# Reading a minibinder's interface with PurS

The binder covers a patch of bacterial PurS, a subunit of phosphoribosylformylglycinamidine synthase, where loops run beside helix and strand segments. The surface mixes hydrophobic side chains with charged groups and accessible backbone.

Target sequence: MTGSTWLARVIVTPKPVVNDPQGLTVAQGLRTLGFDEVAEVRVGKYVEIRVTAEHKREARERVEEMCRKLLANHVIEDFRFEVEEAPAPAEVPSG

Starting 82-residue minibinder: GLEEARREGEELLRDYREGRFDLEKARRFVRKYVPAGIASQYLRYLEYMEEFRKGSPEEREIAYETLEDVIERAELFVEAAQ

Structure prediction before any mutation:
């Protein structure tokens, strides 16, 4: 394994036109607690991925593929992510 | 394995087109073939699909496509595990 470690911060959310049942439930809960100003809640996922790659472009390409193949449903979700260089993970103790 | 997952997935899609779709059967498919760590996400996709299924013909097609994507991803997981 060669190259730097990169941290991808991925956000996956329902597309704007998709009814979000979890968001509707959260919005109702917030209004019940007194936050009547809540107009809408959209609930998504935040995923952190550490990858090894020689270049940022390579890391970005692989993360985009991960989003398209696994992290997001292309019919009902959007995704966006940012990639930054990260320190290598701490060594795992040998048992 | 993969043959079983494909057969069950095809049955779900056929049931949908023929007006026999059973949401709980689709949920069992997800629990069976999608890794436990991400199964809740796929069960959520089925909730979205069910909301579209209540709608217009166009929305019901979106529901079908959503189900199809769920099935295709589940099959990828099964294939990778072999």
């Amino acid at each position: 394994m060669t190259g730097s470690t990169w941290l991808a911060r991925v956000i996956v959310t329902p597309k704007p036109v998709v009814n979000d049942p979890q968001g509707l439930t959260v919005a109702q809960g917030l209004r019940t607690l007194g936050f009547d100003e809540v107009a809408e809640v959209r609930v998504g996922k935040y995923v952190e991925i550490r990858v090894t790659a020689e270049h940022k472009r390579e890391a970005r390409e692989r993360v985009e593929e991960m989003c398209r193949k696994l992290l997001a449903n292309h019919v009902i979700e959007d995704f966006r992510f940012e990639v930054e260089e990260a320190p290598a993970p701490a060594e795992v103790p040998s048992g | 394995g993969l043959e079983e997952a494909r057969r069950e997935g095809e049955e779900l899609l056929r049931d949908y087109r023929e007006g026999r779709f059973d949401l709980e059967k689709a949920r069992r498919f997800v629990r069976k073939y999608v890794p436990a760590g991400i199964a809740s996400q796929y069960l959520r996709y089925l909730e979205y699909m069910e909301e579209f299924r209540k709608g217009s013909p166009e929305e019901r097609e979106i529901a079908y496509e959503t189900l199809e994507d769920v099935i295709e991803r589940a099959e990828l997981f099964v294939e990778a595990a072999q």

All structures and binding effects described here were predicted by computation, and none was measured at the bench. The binder met PurS through its third and fourth helices. Each variant was built on the current lead, the best design up to that point.

## Q41W and E51M

Q41W with E51M seemed to enhance predicted affinity greatly. Binder Gln41 had hydrogen-bonded to target Lys45, whereas tryptophan lay across Lys45, Val47 and Leu71. Methionine settled against target Asn19 and Pro21, which glutamate had only grazed, and binder Arg44 gained a salt bridge to target Asp20. Burying more nonpolar surface probably helped, though neither mutation was tested alone. This variant became the current lead.

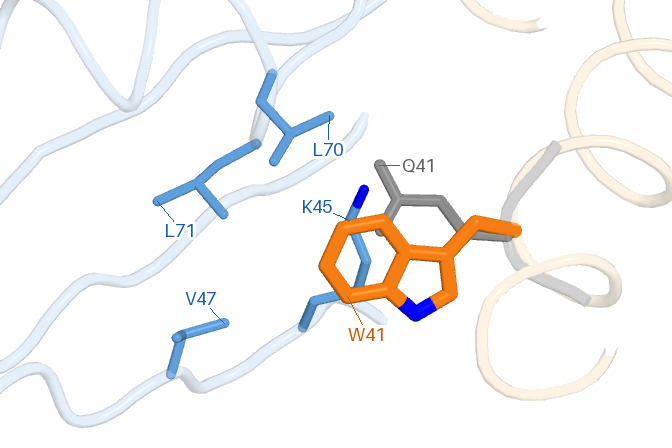
Q41W, with the old side chain gray, the new one orange, and target Lys45, Val47, Leu70 and Leu71 blue. Only one of the repeated predictions is pictured each time, with dashes for its possible hydrogen bonds; the discussion ignores those that don't recur across predictions.

## W41L, M51E and T66M

For W41L, M51E and T66M, the computed call was much worse. No reliable complex emerged, so the new contacts were unknown. Giving up the tryptophan and methionine just installed was a plausible cause.

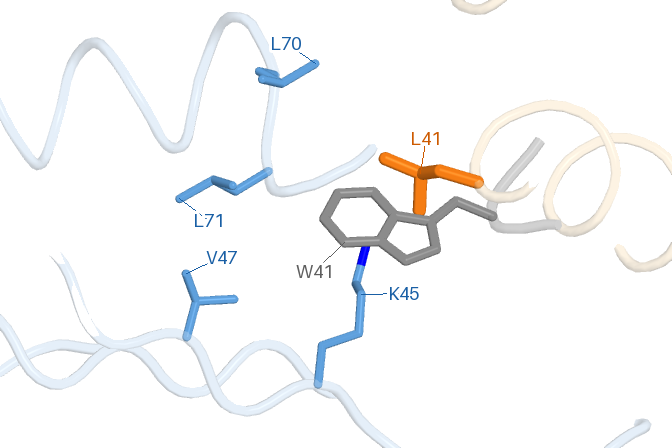
W41L beside target Lys45, Val47, Leu70 and Leu71.

## Y42L and I62Y

Y42L with I62Y was predicted to be strongly unfavorable for binding. The original side chains had only brushed target Leu70 and Val75, respectively, and their replacements added nothing. Binder Thr66 lost contact with target Ile76, but the contacts did not readily explain so large a drop.

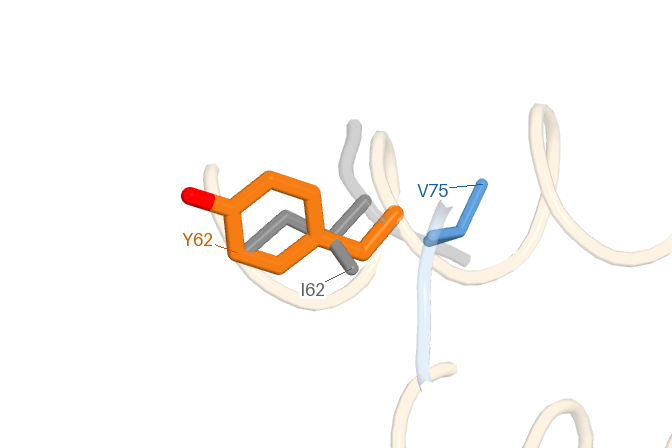
I62Y beside target Val75.

## R44I and F52R

In simulations of the complex, the R44I and F52R variant was predicted to bind far less favorably than the current lead. Binder Arg44 had paired with target Asp20 and hydrogen-bonded to Gln22 and the Val43 backbone. Isoleucine, lacking a polar side chain, merely rested against Gln22. At binder position 52, arginine still reached target Val18 but lost Ile76.

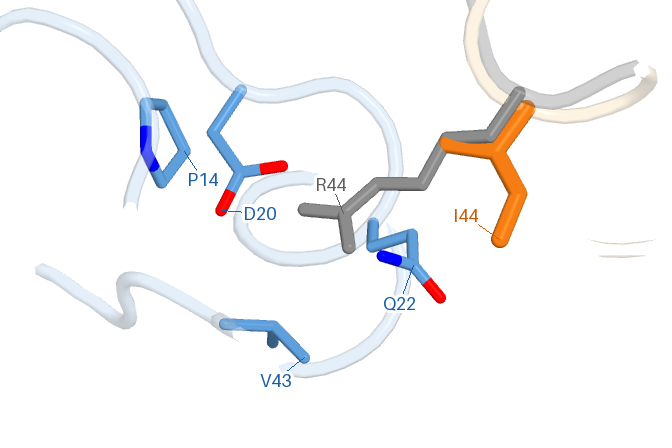
R44I among target Pro14, Asp20, Gln22 and Val43.

## Y45D, M49V and F77L

With Y45D, M49V and F77L, the design ranked above the current lead in predicted binding, and replaced it. Binder Tyr45 had hydrogen-bonded to target Lys45 and Glu77. The shorter aspartate bonded to target Asn73 instead, despite the nearby negative charge of Glu77. Binder position 49 stayed off the interface, and position 77 still met target Leu70. The gain could not be assigned to one mutation.

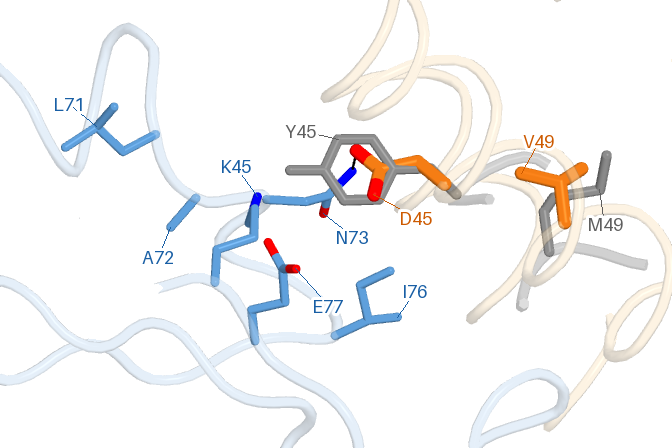
Y45D and M49V with target Lys45, Asn73, Ile76 and Glu77.

## D45T, T66S and R73V

D45T, T66S and R73V seemed to diminish modelled affinity sharply. Binder Arg73 had stretched along target Lys69 to Asn73, hydrogen-bonding to the backbone of Leu70 and Ala72, which valine's side chain cannot do. Threonine lost aspartate's bond to target Asn73, and serine no longer reached Ile76.

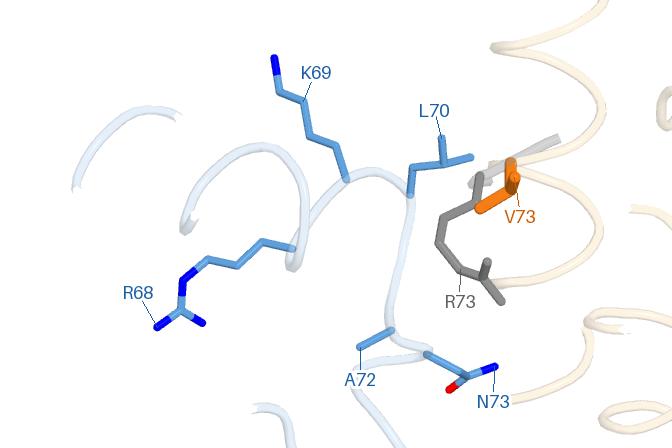
R73V beside target Lys69, Leu70, Ala72 and Asn73.

## Y48H, D69H and R73Y

The prediction for Y48H, D69H and R73Y was much worse. Binder His48 covered less than tyrosine had, losing target Val18 and Asp20. Binder position 69 switched its hydrogen bond from target Asn73 to His74, while the new tyrosine bonded to target backbone but left Leu70. The new hydrogen bonds apparently did not repay the losses.

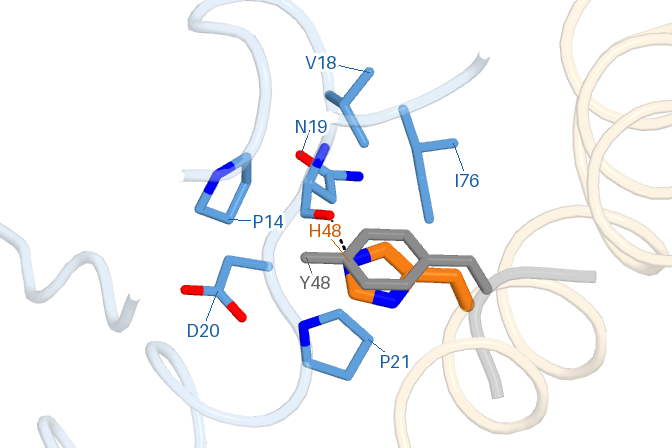
Y48H among target Val18, Asn19, Asp20, Pro21 and Ile76.

## F52Y, R73V and L76I

Together, F52Y, R73V and L76I were highly unfavorable for computed binding. Valine again removed arginine's bonds to the target backbone. Binder positions 52 and 76 also loosened from target Val18 and Lys69, respectively, so the damage may have been shared.

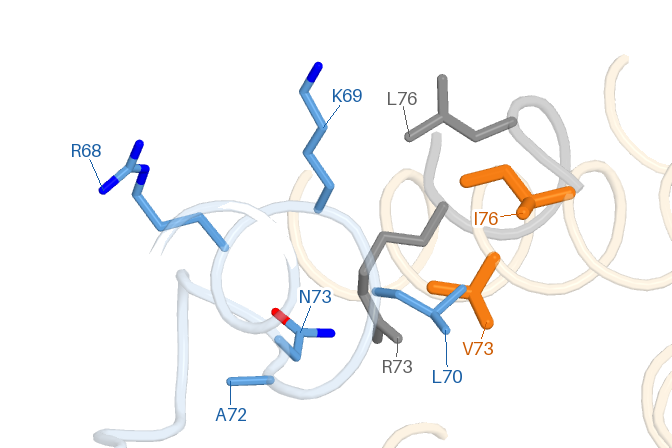
R73V and L76I with target Lys69, Leu70, Ala72 and Asn73.

## I38F, Y48F and L77I

In simulations, the I38F, Y48F and L77I variant was predicted to bind more favorably than the current lead. Phe38, in a binder loop, lay against target Leu70, which isoleucine had only skimmed. Binder Trp41 joined it there as position 77 withdrew. Binder Phe48 gave up tyrosine's hydrogen bond to target Asp20 but reached Pro14, suggesting that nonpolar fit mattered more than the hydroxyl. All three mutations were carried forward.

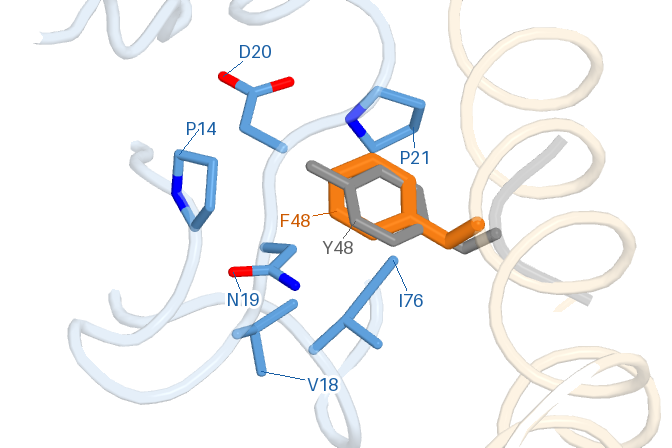
Y48F among target Pro14, Val18, Asp20, Pro21 and Ile76.

## R44H, E47W and E65W

With R44H, E47W and E65W, the design was expected to rank far below the current lead as a binder. Histidine kept the hydrogen bond to target Gln22 but lost the Asp20 salt bridge and the Val43 backbone bond. Binder Trp47 leaned on target Pro21, and binder Trp65 simply retained target Val75. The added bulk seemed a poor trade for arginine's polar contacts.

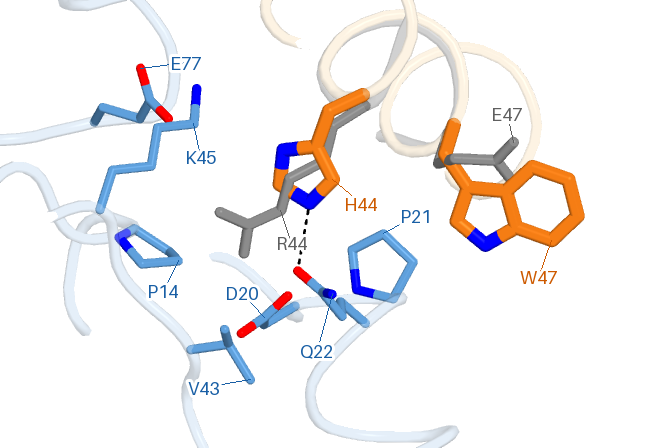
R44H and E47W with target Asp20, Pro21, Gln22 and Val43.

## R44T, E47F and F48H

R44T, E47F and F48H appeared to cut predicted affinity severely. Threonine kept none of arginine's polar bonds, and histidine left target Pro14, Val18 and Asp20. An aromatic ring at binder position 47 again met target Pro21 without rescuing the variant.

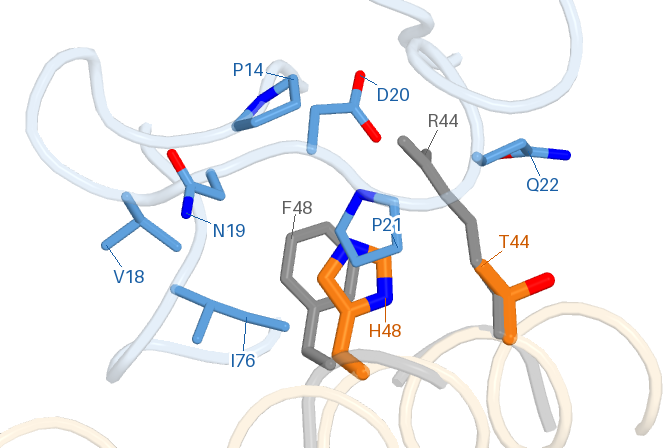
F48H and R44T with target Pro14, Val18, Asp20 and Gln22.

## F38M, Y42L and D69K

For F38M, Y42L and D69K, the modelled verdict was much worse. Binder Asp69 had hydrogen-bonded to target Asn73 and His74, and the longer, positive lysine bonded to neither. Methionine scarcely reached target Leu70, and leucine made no lasting contact. Elsewhere, binder Arg44 lost its salt bridge.

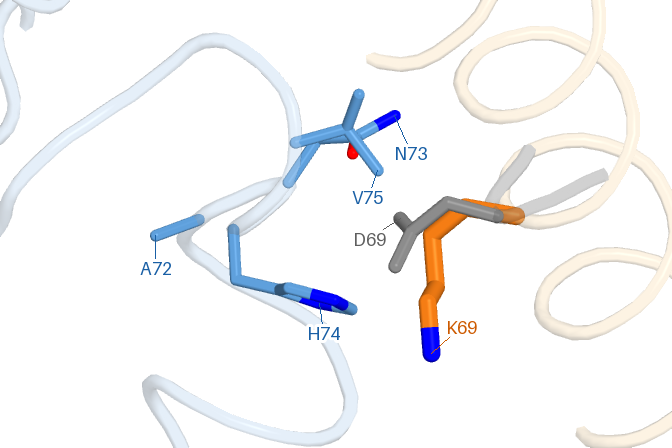
D69K beside target Ala72, Asn73, His74 and Val75.

## W41Y and T66H

W41Y with T66H was computed to be very unfavorable for binding. The binder could not be placed with confidence, leaving no contacts to interpret. Tyrosine may have covered too little of tryptophan's site, or histidine may have crowded target Asn73 and Ile76.

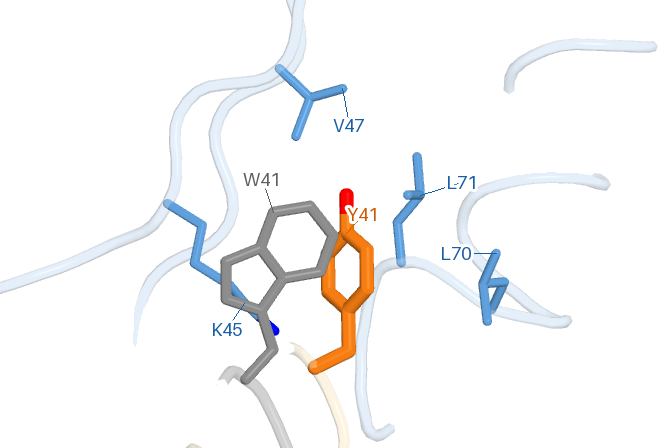
W41Y beside target Lys45, Val47, Leu70 and Leu71.

## F38I and D45S

In the modelled complex, the F38I and D45S variant was expected to bind far less favorably than the current lead. Isoleucine hardly met target Leu70, and binder Trp41 and Arg73 lost that residue too. Serine failed to keep aspartate's hydrogen bond to target Asn73. Either loss could have contributed.

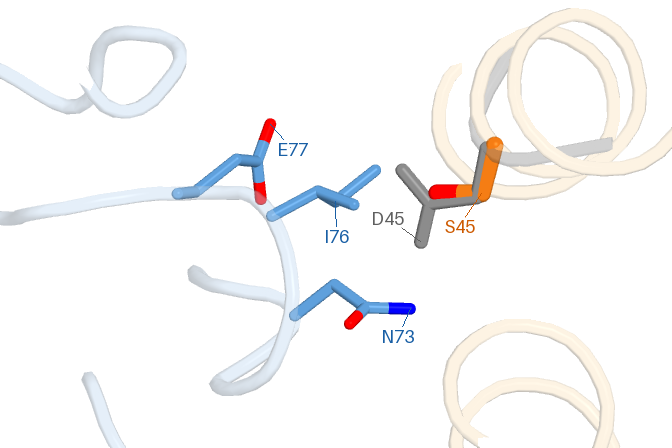
D45S beside target Asn73, Ile76 and Glu77.

## D45T and T66I

With D45T and T66I, predicted binding fell far below that of the current lead. Threonine at binder position 45 again made only glancing contact with target Asn73 and Ile76. Binder Ile66 reached target Val75, but its backbone no longer bonded to Asn73. Removing the like charge near target Glu77 apparently could not compensate.

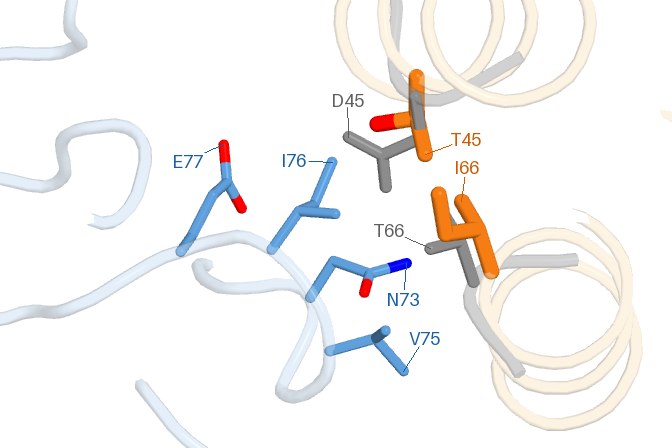
T66I and D45T with target Asn73, Val75, Ile76 and Glu77.

## F38D and F48R

F38D with F48R seemed to lower predicted affinity greatly, and no dependable binding arrangement was found. Both mutations put charges where rings had covered largely nonpolar surface, and the cost of stripping water from those charges was a likely obstacle.

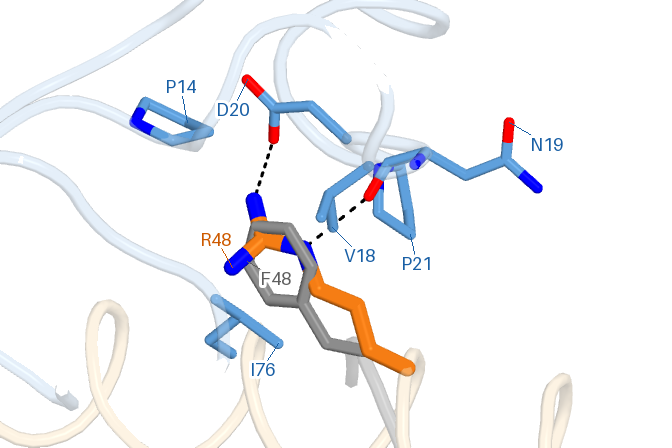
F48R among target Pro14, Val18, Asp20, Pro21 and Ile76.

## F48L and R73Y

The computed call on F48L with R73Y was much worse. The complex was too uncertain to show contacts. Leucine kept the hydrophobic character of binder position 48 without its broad ring, but losing binder Arg73 could equally have been responsible.

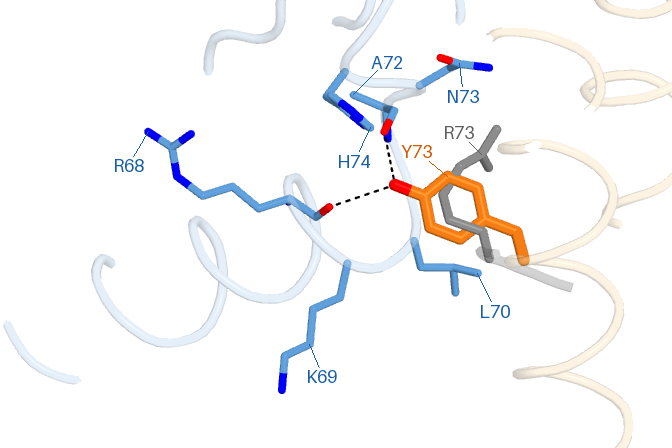
R73Y beside target Lys69, Leu70, Ala72 and Asn73.

## What PurS wants from a binder

The best design was the I38F, Y48F and L77I variant, predicted to bind far better than the start. Relative to the starting sequence, it carried I38F, Q41W, Y45D, Y48F, M49V, E51M and F77I.

Final sequence: GLEEARREGEELLRDYREGRFDLEKARRFVRKYVPAGFASWYLRDLEFVEMFRKGSPEEREIAYETLEDVIERAELIVEAAQ

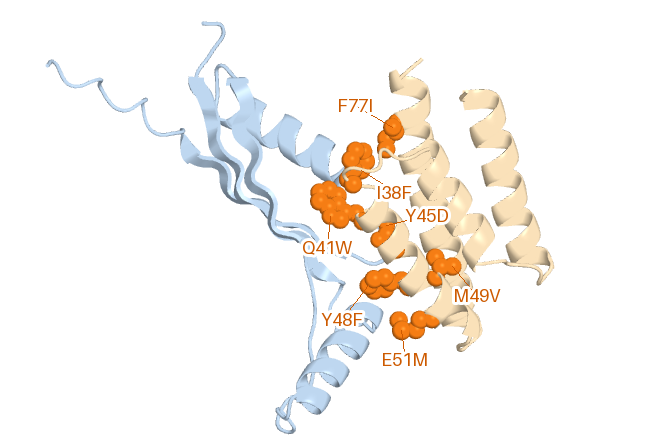
The final complex, with the target pale blue, the binder pale orange, and side chains that differ from the start as orange spheres.

The predictions favored broad hydrophobic side chains on two patches. Binder Phe38 and Trp41 together covered target Lys45, Val47, Leu70 and Leu71, while binder Phe48, Met51 and Phe52 covered the region around target Val18 and Pro21.

They also favored specific polar partners: arginine at binder position 44 for target Asp20 and Gln22, and arginine at binder position 73 for the backbone of target Leu70 and Ala72. Binder Asp45, Asp69 and the backbone of Thr66 converged on target Asn73.

Because mutations always came in groups, these preferences remained inferences. The predictions disfavored replacing either arginine or either aspartate, shrinking or charging the aromatic anchors, and adding bulk at the rim at the expense of those central contacts.